Substitutions in a nanobody against a PatA-like N-terminal domain-containing protein

The target is a PatA-like N-terminal domain-containing protein: MPRTGSLKNMPVQNLFQWIEMSAKTGVLVLWKEEIEKCFCFKDGRIIFVSSRKEGERLGEFLSMSDEVAEEKMKDALLESNDLKVPFTQYLIENNVVSKEFLEVAVKELAEVIFQDLLTWTDGRFEFFDGLPDIVSQGPVFMSTSYLVFKVYKKE

Starting nanobody, numbered sequentially along the chain: DVQLVESGGGSVQAGGSLRLSCAASGKEWFILAMGWFRQAPGKEREGVAAGWRLWDYLYYADSVKGRFTVSLDNAENTVYLQMNSLKPEDTALYYCAAARPQNNNVLSPDAYDYWGQGTQVTVSS

Predicted structure:
């Protein structure tokens, strides 16, 4: 069942709680004007996140590390696309970054993206059942309620 | 209720360049994938280039890698195809397509729900 609506009528916290309680597997997309955010869920738990907002990109978080040069990260992205494998899985399998480092980075990114999302008083969402292969093997398995609690209490 | 309108087609000499654009309009909902397909007379429709809107994954047919670049403008629900180093074998009717994805093969026509009417690209020797 596709679910679509306005964040004015379905606040973000309630939406995420509903996904977790219902153990949904799929892709939640949220958008307002030009800003788009994506959370991927497996059995109600977050496995991947992305956002088109500047400052919320996984590549930015990974490139801040001394572990990998920016040029090597760009090459890894191109290679993973050519091989049609998930970027995050390519990074682990080819030892570009450690699994532990990647998990921390994705969790931190999820917090940043969700923190911004909580400031939205309007916007729309849509939930798509099922996961594309490019995200289905995400490197994290993060409690949705823990993410909401941690970000809300950060203040 | 989604309508796709292609533009930018035309005639060009081999080695030349063209830029195609395709704007989606209609009812509000989120489109996760957009792509370009082409069909020459008497041939099967084939995927050219496509991508996911929220992820940095772009896909190209082997025949166009290095020559064509697909890009998406999510603010305008528009996909572009920059075609460089054009060859006569690129001559075809080029279609824009959009999907709310249900499978992983974004270069397959079966993955797409909405189609444009097409724009002709003709490359002369």
């Amino acid at each position: 069942m596709p679910r679509t609506g306005s964040l004015k009528n379905m606040p973000v916290q309630n939406l995420f709680q509903w996904i977790e309680m219902s153990a949904k597997t799929g892709v939640l997309v949220l958008w307002k004007e030009e800003i788009e955010k994506c959370f991927c869920f497996k059995d109600g738990r977050i496995i991947f996140v992305s956002s088109r907002k500047e400052g919320e990109r996984l590549g930015e978080f990974l490139s801040m590390s001394d572990e990998v040069a920016e040029e090597k990260m760009k090459d890894a992205l191109l290679e993973s696309n050519d091989l049609k494998v998930p970027f995050t899985q390519y990074l682990i399998e080819n030892n570009v970054v450690s699994k532990e480092f990647l998990e921390v980075a994705v969790k931190e990114l999820a917090e940043v993206i969700f923190q911004d999302l909580l400031t939205w008083t309007d916007g729309r969402f849509e939930f798509f059942d099922g996961l594309p292969d490019i995200v289905s093997q995400g490197p994290v398995f993060m409690s949705t309620s823990y993410l909401v609690f941690k970000v809300y209490k950060k203040e | 209720d989604v309508q796709l309108v292609e533009s930018g087609g035309g005639s060009v000499q081999a080695g030349g360049s063209l830029r195609l654009s395709c704007a989606a309009s209609g009812k509000e909902w989120f489109i996760l994938a957009m792509g370009w397909f082409r069909q020459a007379p008497g041939k099967e429709r084939e995927g050219v280039a496509a991508g996911w809107r929220l992820w940095d994954y772009l896909y190209y047919a082997d025949s166009v890698k290095g020559r064509f670049t697909v890009s998406l403008d999510n603010a305008e629900n528009t996909v572009y195809l920059q075609m460089n180093s054009l060859k006569p074998e690129d001559t075809a009717l080029y279609y824009c397509a959009a999907a709310r994805p249900q499978n992983n093969n974004v270069l397959s026509p079966d993955a797409y729900d909405y189609w444009g009417q097409g724009t002709q690209v003709t490359v002369s020797s």

All structures and binding outcomes here are computed predictions, not measurements.

Trial 1. Binder Trp29, in CDR1, only grazes target Trp31 and Glu126. Is Trp29Leu expected to increase affinity for the target?

Prediction: Yes, an increase is expected, and this variant becomes the baseline, the design that further substitutions build on. Leu29 rests against target Thr4, and binder Glu28 gains a backbone hydrogen bond to target Arg124. These gains may outweigh some lost packing on target Arg52.

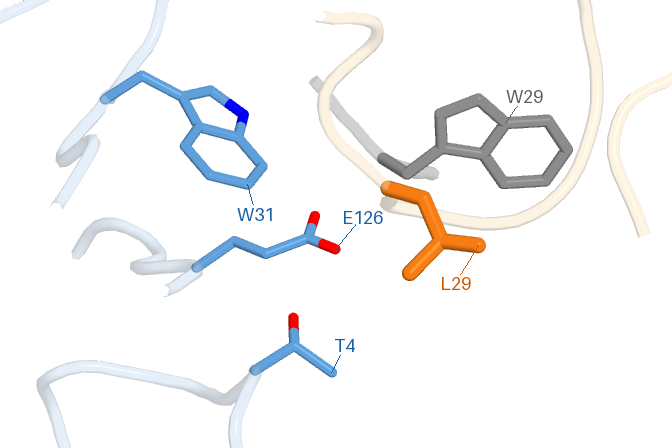
Trp29Leu, with the old side chain gray, the new one orange, and target Thr4, Trp31 and Glu126 blue. The close-ups each come from a single predicted structure, whose polar contacts are dashed; some don't hold up in repeat predictions, and the text doesn't count them.

Trial 2. In CDR2, binder Leu54 touches target Val29 and Cys38, while binder Tyr57 touches target Ile134. Might the variant with Leu54Arg and Tyr57Phe be expected to bind more poorly?

Prediction: Yes, poorer binding is expected, so the baseline stays. The binder shifts, Arg54 forms a salt bridge with target Glu36, and Phe57 meets target Phe48, Gln89, Ile134 and Val135. Two CDR1 backbone hydrogen bonds disappear, which may contribute, but neither substitution can be blamed alone.

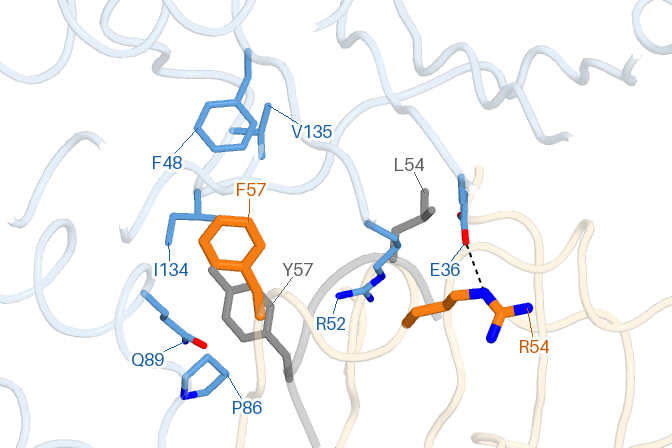
Leu54Arg and Tyr57Phe, with target residues including Glu36, Phe48, Arg52 and Ile134.

Trial 3. Binder Leu29 touches target Thr4, and binder Phe30 lies against target Val29, Trp31, Glu36 and Phe128. Does predicted affinity fall or rise with Leu29Val and Phe30Val together?

Prediction: It falls, and neither is kept. Binder Val29 only brushes target Glu126, while binder Val30 keeps the hydrophobic partners but loses target Glu36 and a backbone hydrogen bond to Glu126. The shorter side chains may cover this surface less well.

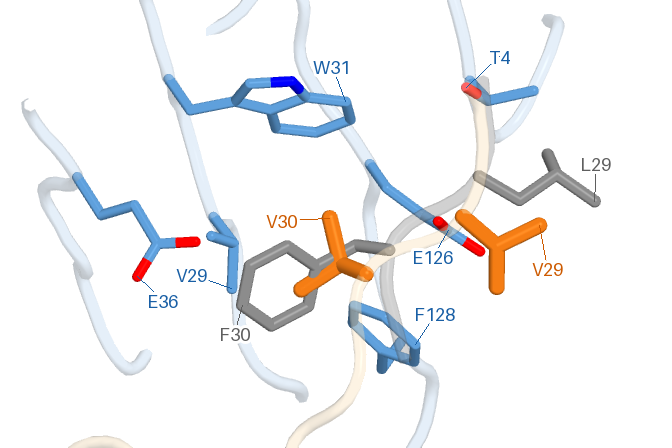
Leu29Val and Phe30Val, with target residues including Thr4, Val29, Trp31 and Phe128.

Trial 4. Binder Tyr57 sits against target Ile134. Is Tyr57Ile expected to increase affinity?

Prediction: No; a decrease is expected, and tyrosine stays. Ile57 touches target Lys84, Val85, Pro86 and Ile134, but binder Leu54 and Trp55 part from target Val29 and Ile134, respectively. Disturbing these neighbours may cost more than the new packing returns.

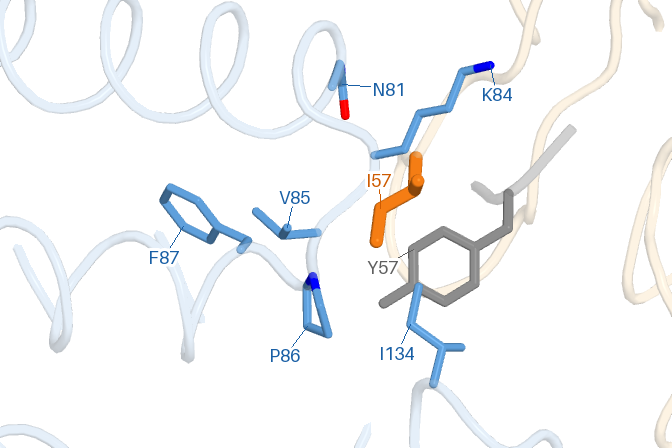
Tyr57Ile, with target residues including Lys84, Val85, Pro86 and Ile134.

Trial 5. Binder Gln102, in CDR3, scarcely reaches target Asp129. Might the Gln102Ile variant be expected to bind more poorly?

Prediction: No; it should bind better, and it becomes the baseline. Ile102 settles against the target loop at Gly130, Leu131 and Pro132. This largely nonpolar stretch probably suits a hydrocarbon side chain better than a polar amide.

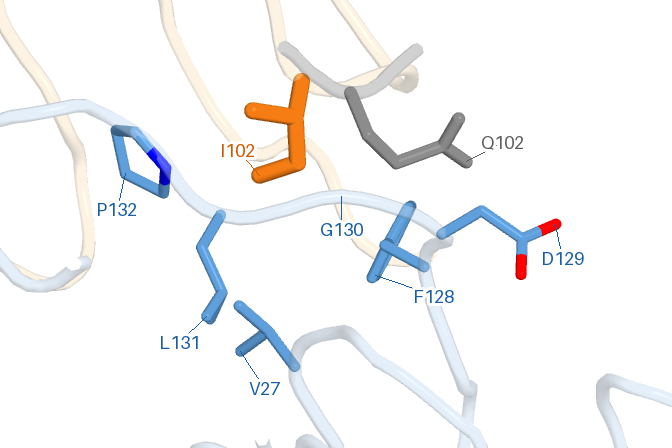
Gln102Ile beside target Val27 and Phe128 through Pro132.

Trial 6. Binder Asn104, in CDR3, touches target Pro132 and hydrogen bonds to the backbone and side chain of target Asp133. Is Asn104Trp predicted to lose or gain affinity relative to the baseline?

Prediction: It loses affinity and is set aside. Trp104 spreads over target Val27, Phe128 and Gly130 through Pro132, bonding to the Asp129 backbone. The likely costs are the vanished Asp133 bonds and binder Ile102's lost hold on target Gly130 and Leu131.

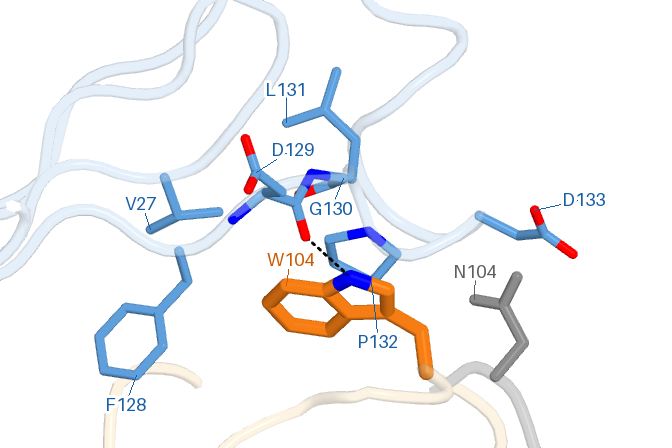
Asn104Trp beside target Val27 and Phe128 through Asp133.

Trial 7. In CDR2, binder Asp56 makes a salt bridge to target Arg52 and a backbone hydrogen bond to target Asn81, while binder Tyr59 touches target Lys84. Are Asp56Tyr and Tyr59Gln together expected to increase affinity?

Prediction: No; a decrease is expected, and the baseline stands. Tyr56 meets target Leu77 and Asn81, Gln59 finds no lasting partner, and the binder moves. Losing the salt bridge plausibly matters, although the two substitutions' effects cannot be separated.

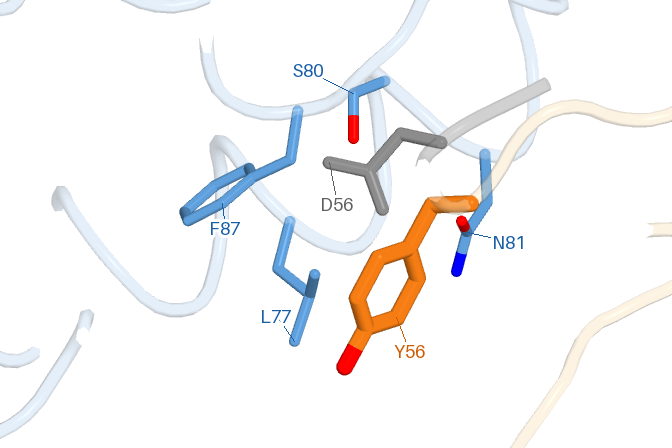
Asp56Tyr near target Leu77, Ser80, Asn81 and Phe87, with the old binder overlaid on the new pose.

Trial 8. Binder Leu58, in CDR2, makes a backbone hydrogen bond to target Lys84. Might Leu58Thr be expected to weaken binding?

Prediction: No; binding should be similar, and the baseline is unchanged. Thr58 instead bonds to target Asn81 through both backbone and hydroxyl, apparently an even trade.

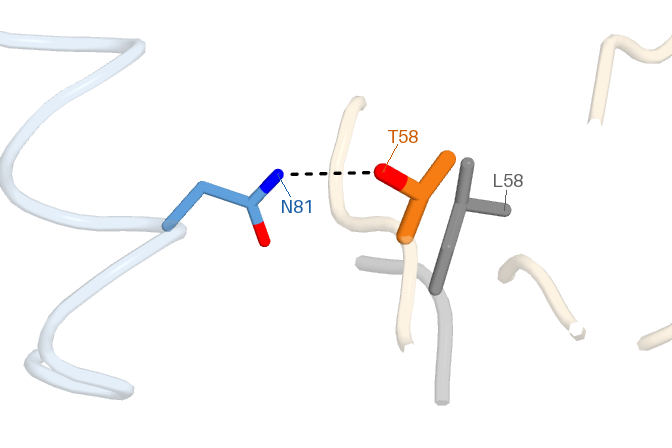
Leu58Thr beside target Asn81.

Trial 9. Binder Ile102 lies along target Gly130, Leu131 and Pro132. Does Ile102Val bring a predicted loss or gain of affinity?

Prediction: Neither, so isoleucine stays. Val102 touches the same loop residues, suggesting that a slightly smaller branched hydrophobic group does the same job.

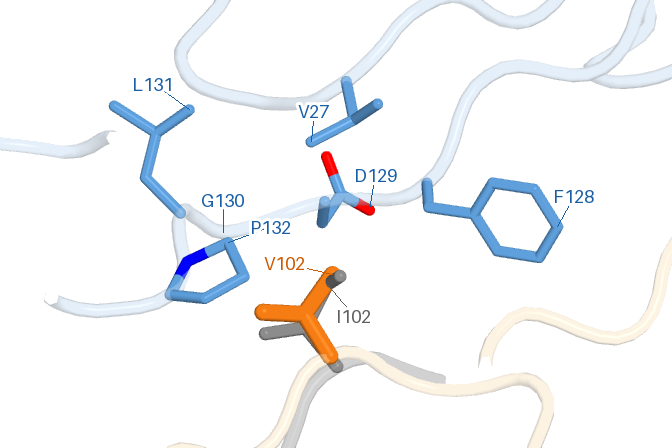
Ile102Val beside target Val27 and Phe128 through Pro132.

Trial 10. In the current baseline, binder Leu29 only skims target Trp31 and Glu126, and binder Leu58 has its backbone bond to target Lys84. Are Leu29Tyr and Leu58Thr together expected to increase affinity?

Prediction: Yes, an increase is expected, and both enter the baseline. Thr58 makes backbone hydrogen bonds to target Asn81 and Lys84, and binder Tyr57 gains packing on target Ser80 and Val85. Since Leu58Thr alone is neutral, Tyr29 or the combination seems responsible, but Tyr29's faint contacts do not explain how.

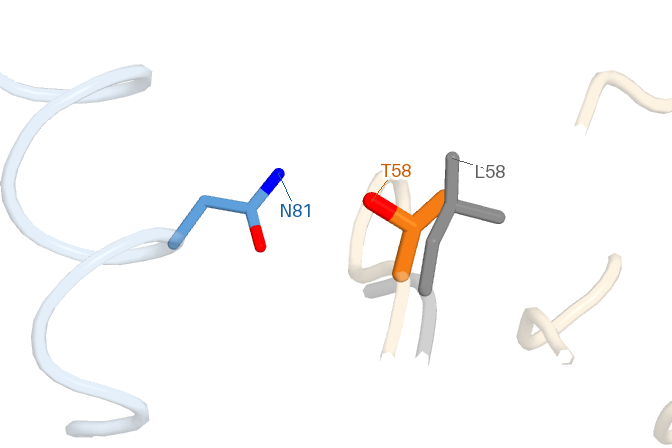
Leu58Thr, one of the paired substitutions, beside target Asn81.

Trial 11. Binder Glu28, in CDR1, has a backbone hydrogen bond to target Arg124. Might the Glu28Asn variant be expected to bind more poorly?

Prediction: No; binding should be similar, and glutamate stays. Asn28 leans on target Arg124 in place of that bond, so the negative charge seems dispensable.

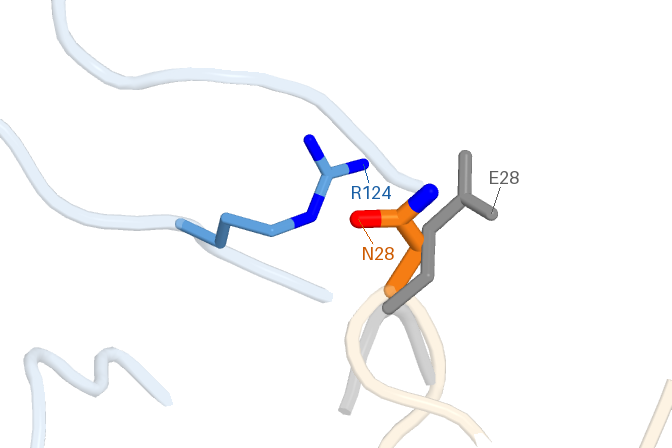
Glu28Asn beside target Arg124.

Trial 12. Binder Tyr57 now touches target Ser80, Asn81, Lys84, Val85 and Ile134, and hydrogen bonds to the target backbone at Val85 and Phe87. On this baseline, is Tyr57Ile predicted to lose or gain affinity?

Prediction: It loses affinity and is again dropped. Ile57 retains only target Ile134, and binder Asp56 and Thr58 lose their backbone bonds to target Asn81. Isoleucine lacks tyrosine's reach and hydroxyl, which probably help seat CDR2.

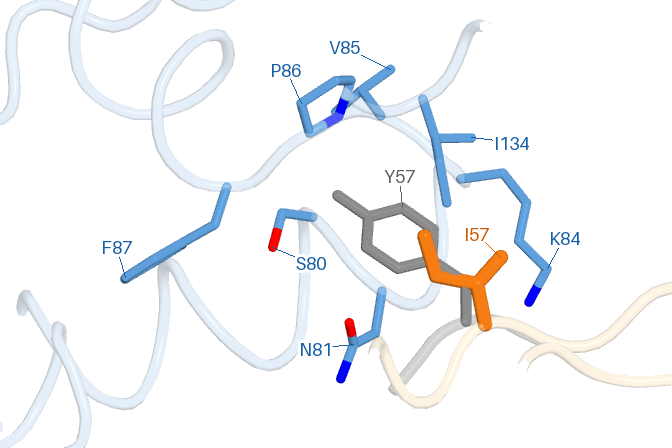
Tyr57Ile, with target residues including Ser80, Asn81, Val85, Phe87 and Ile134.

Trial 13. Binder Trp52, in CDR2, rests on target Pro132. Is Trp52Tyr expected to increase affinity?

Prediction: No; a large decrease is expected, and tryptophan stays. Tyr52 touches target Ile134 instead, and binder Tyr57 parts from target Ser80. The broad indole ring may fit the proline better, though these modest contact changes do not fully explain so large a drop.

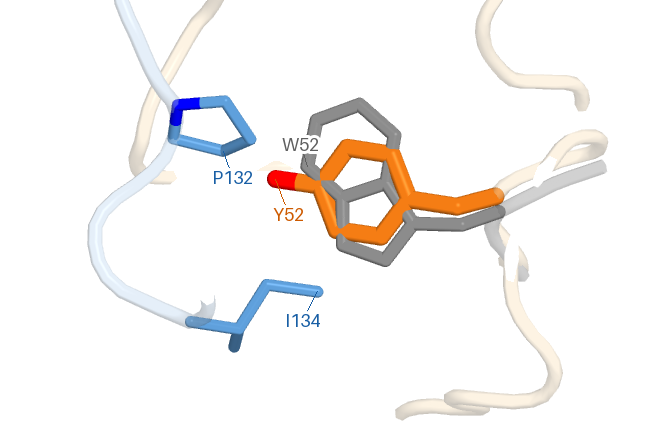
Trp52Tyr beside target Pro132 and Ile134.

Trial 14. Binder Lys27, in CDR1, makes only glancing contact with target Trp31 and Arg124. Might Lys27Pro be expected to weaken binding?

Prediction: No; binding should be similar, and the baseline holds. Pro27 has no consistent target partner, so this peripheral position probably contributes little either way.

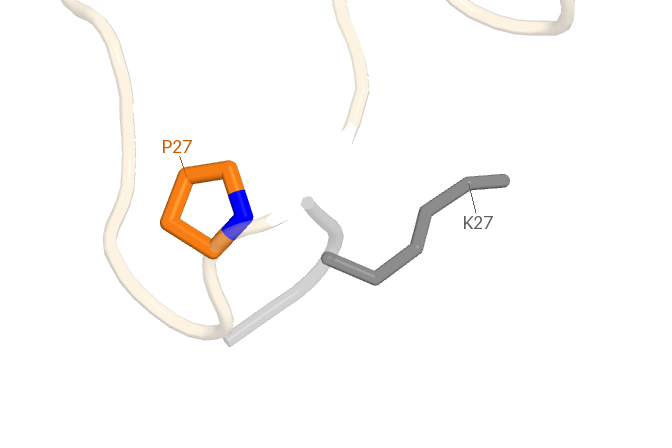
Lys27Pro, with the old binder overlaid on the new pose and no target residue near enough to draw.

Trial 15. Binder Tyr59 touches target Lys84, while binder Ile102 nestles against target Val27, Phe128 and Gly130 through Pro132. Does predicted affinity fall or rise with Tyr59Phe and Ile102Arg together?

Prediction: It falls sharply, and neither is kept. Phe59 still touches target Lys84, but Arg102 makes no stable contact. A charged group's poor fit to the nonpolar patch is a likely cause, although neither substitution is tried alone.

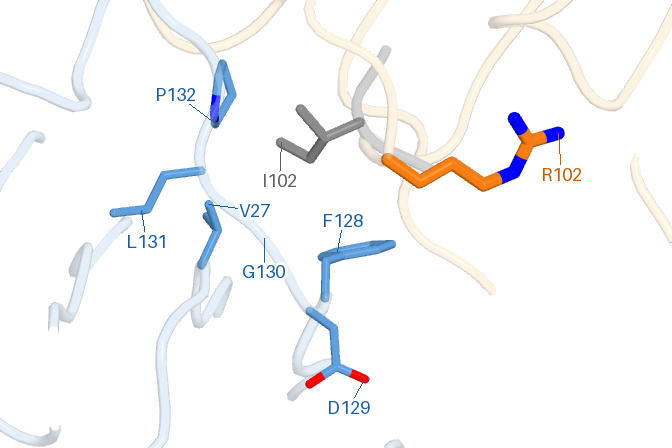
Ile102Arg beside target Val27 and Phe128 through Pro132.

The best design carries Trp29Tyr, Leu58Thr and Gln102Ile relative to the start. It is predicted to bind far better, with moderate confidence in its modelled interface.

Final sequence: DVQLVESGGGSVQAGGSLRLSCAASGKEYFILAMGWFRQAPGKEREGVAAGWRLWDYTYYADSVKGRFTVSLDNAENTVYLQMNSLKPEDTALYYCAAARPINNNVLSPDAYDYWGQGTQVTVSS

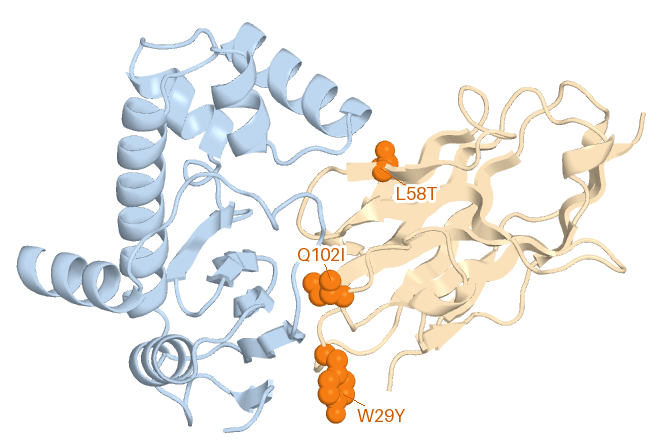
The final complex, with the target pale blue, the binder pale orange, and side chains that differ from the start as orange spheres.

Against this target, the predictions favor a hydrophobic core at the interface. Binder Phe30, Leu32, Leu54 and Trp55 cover the target's strands around Val27, Val29, Trp31, Cys38 and Phe128. Beside target Pro132, they favor tryptophan at binder position 52 and a branched nonpolar residue, isoleucine or valine, at 102.

Around that core, the favored design pairs binder Arg53, Asp56 and Arg100 with target Glu36, Arg52 and Glu126, respectively. It keeps binder Asn104 for hydrogen bonds to target Asp133, keeps binder Tyr57 for both packing and hydrogen bonding, and combines binder Tyr29 with Thr58. Binder positions 27 and 28 tolerate the substitutions tried.

In the binder, the predictions disfavor tyrosine at 52, isoleucine at 57 and tryptophan at 104. On the weaker evidence of paired substitutions, they also discourage arginine at 54 or 102, shrinking Phe30 and giving up Asp56's salt bridge.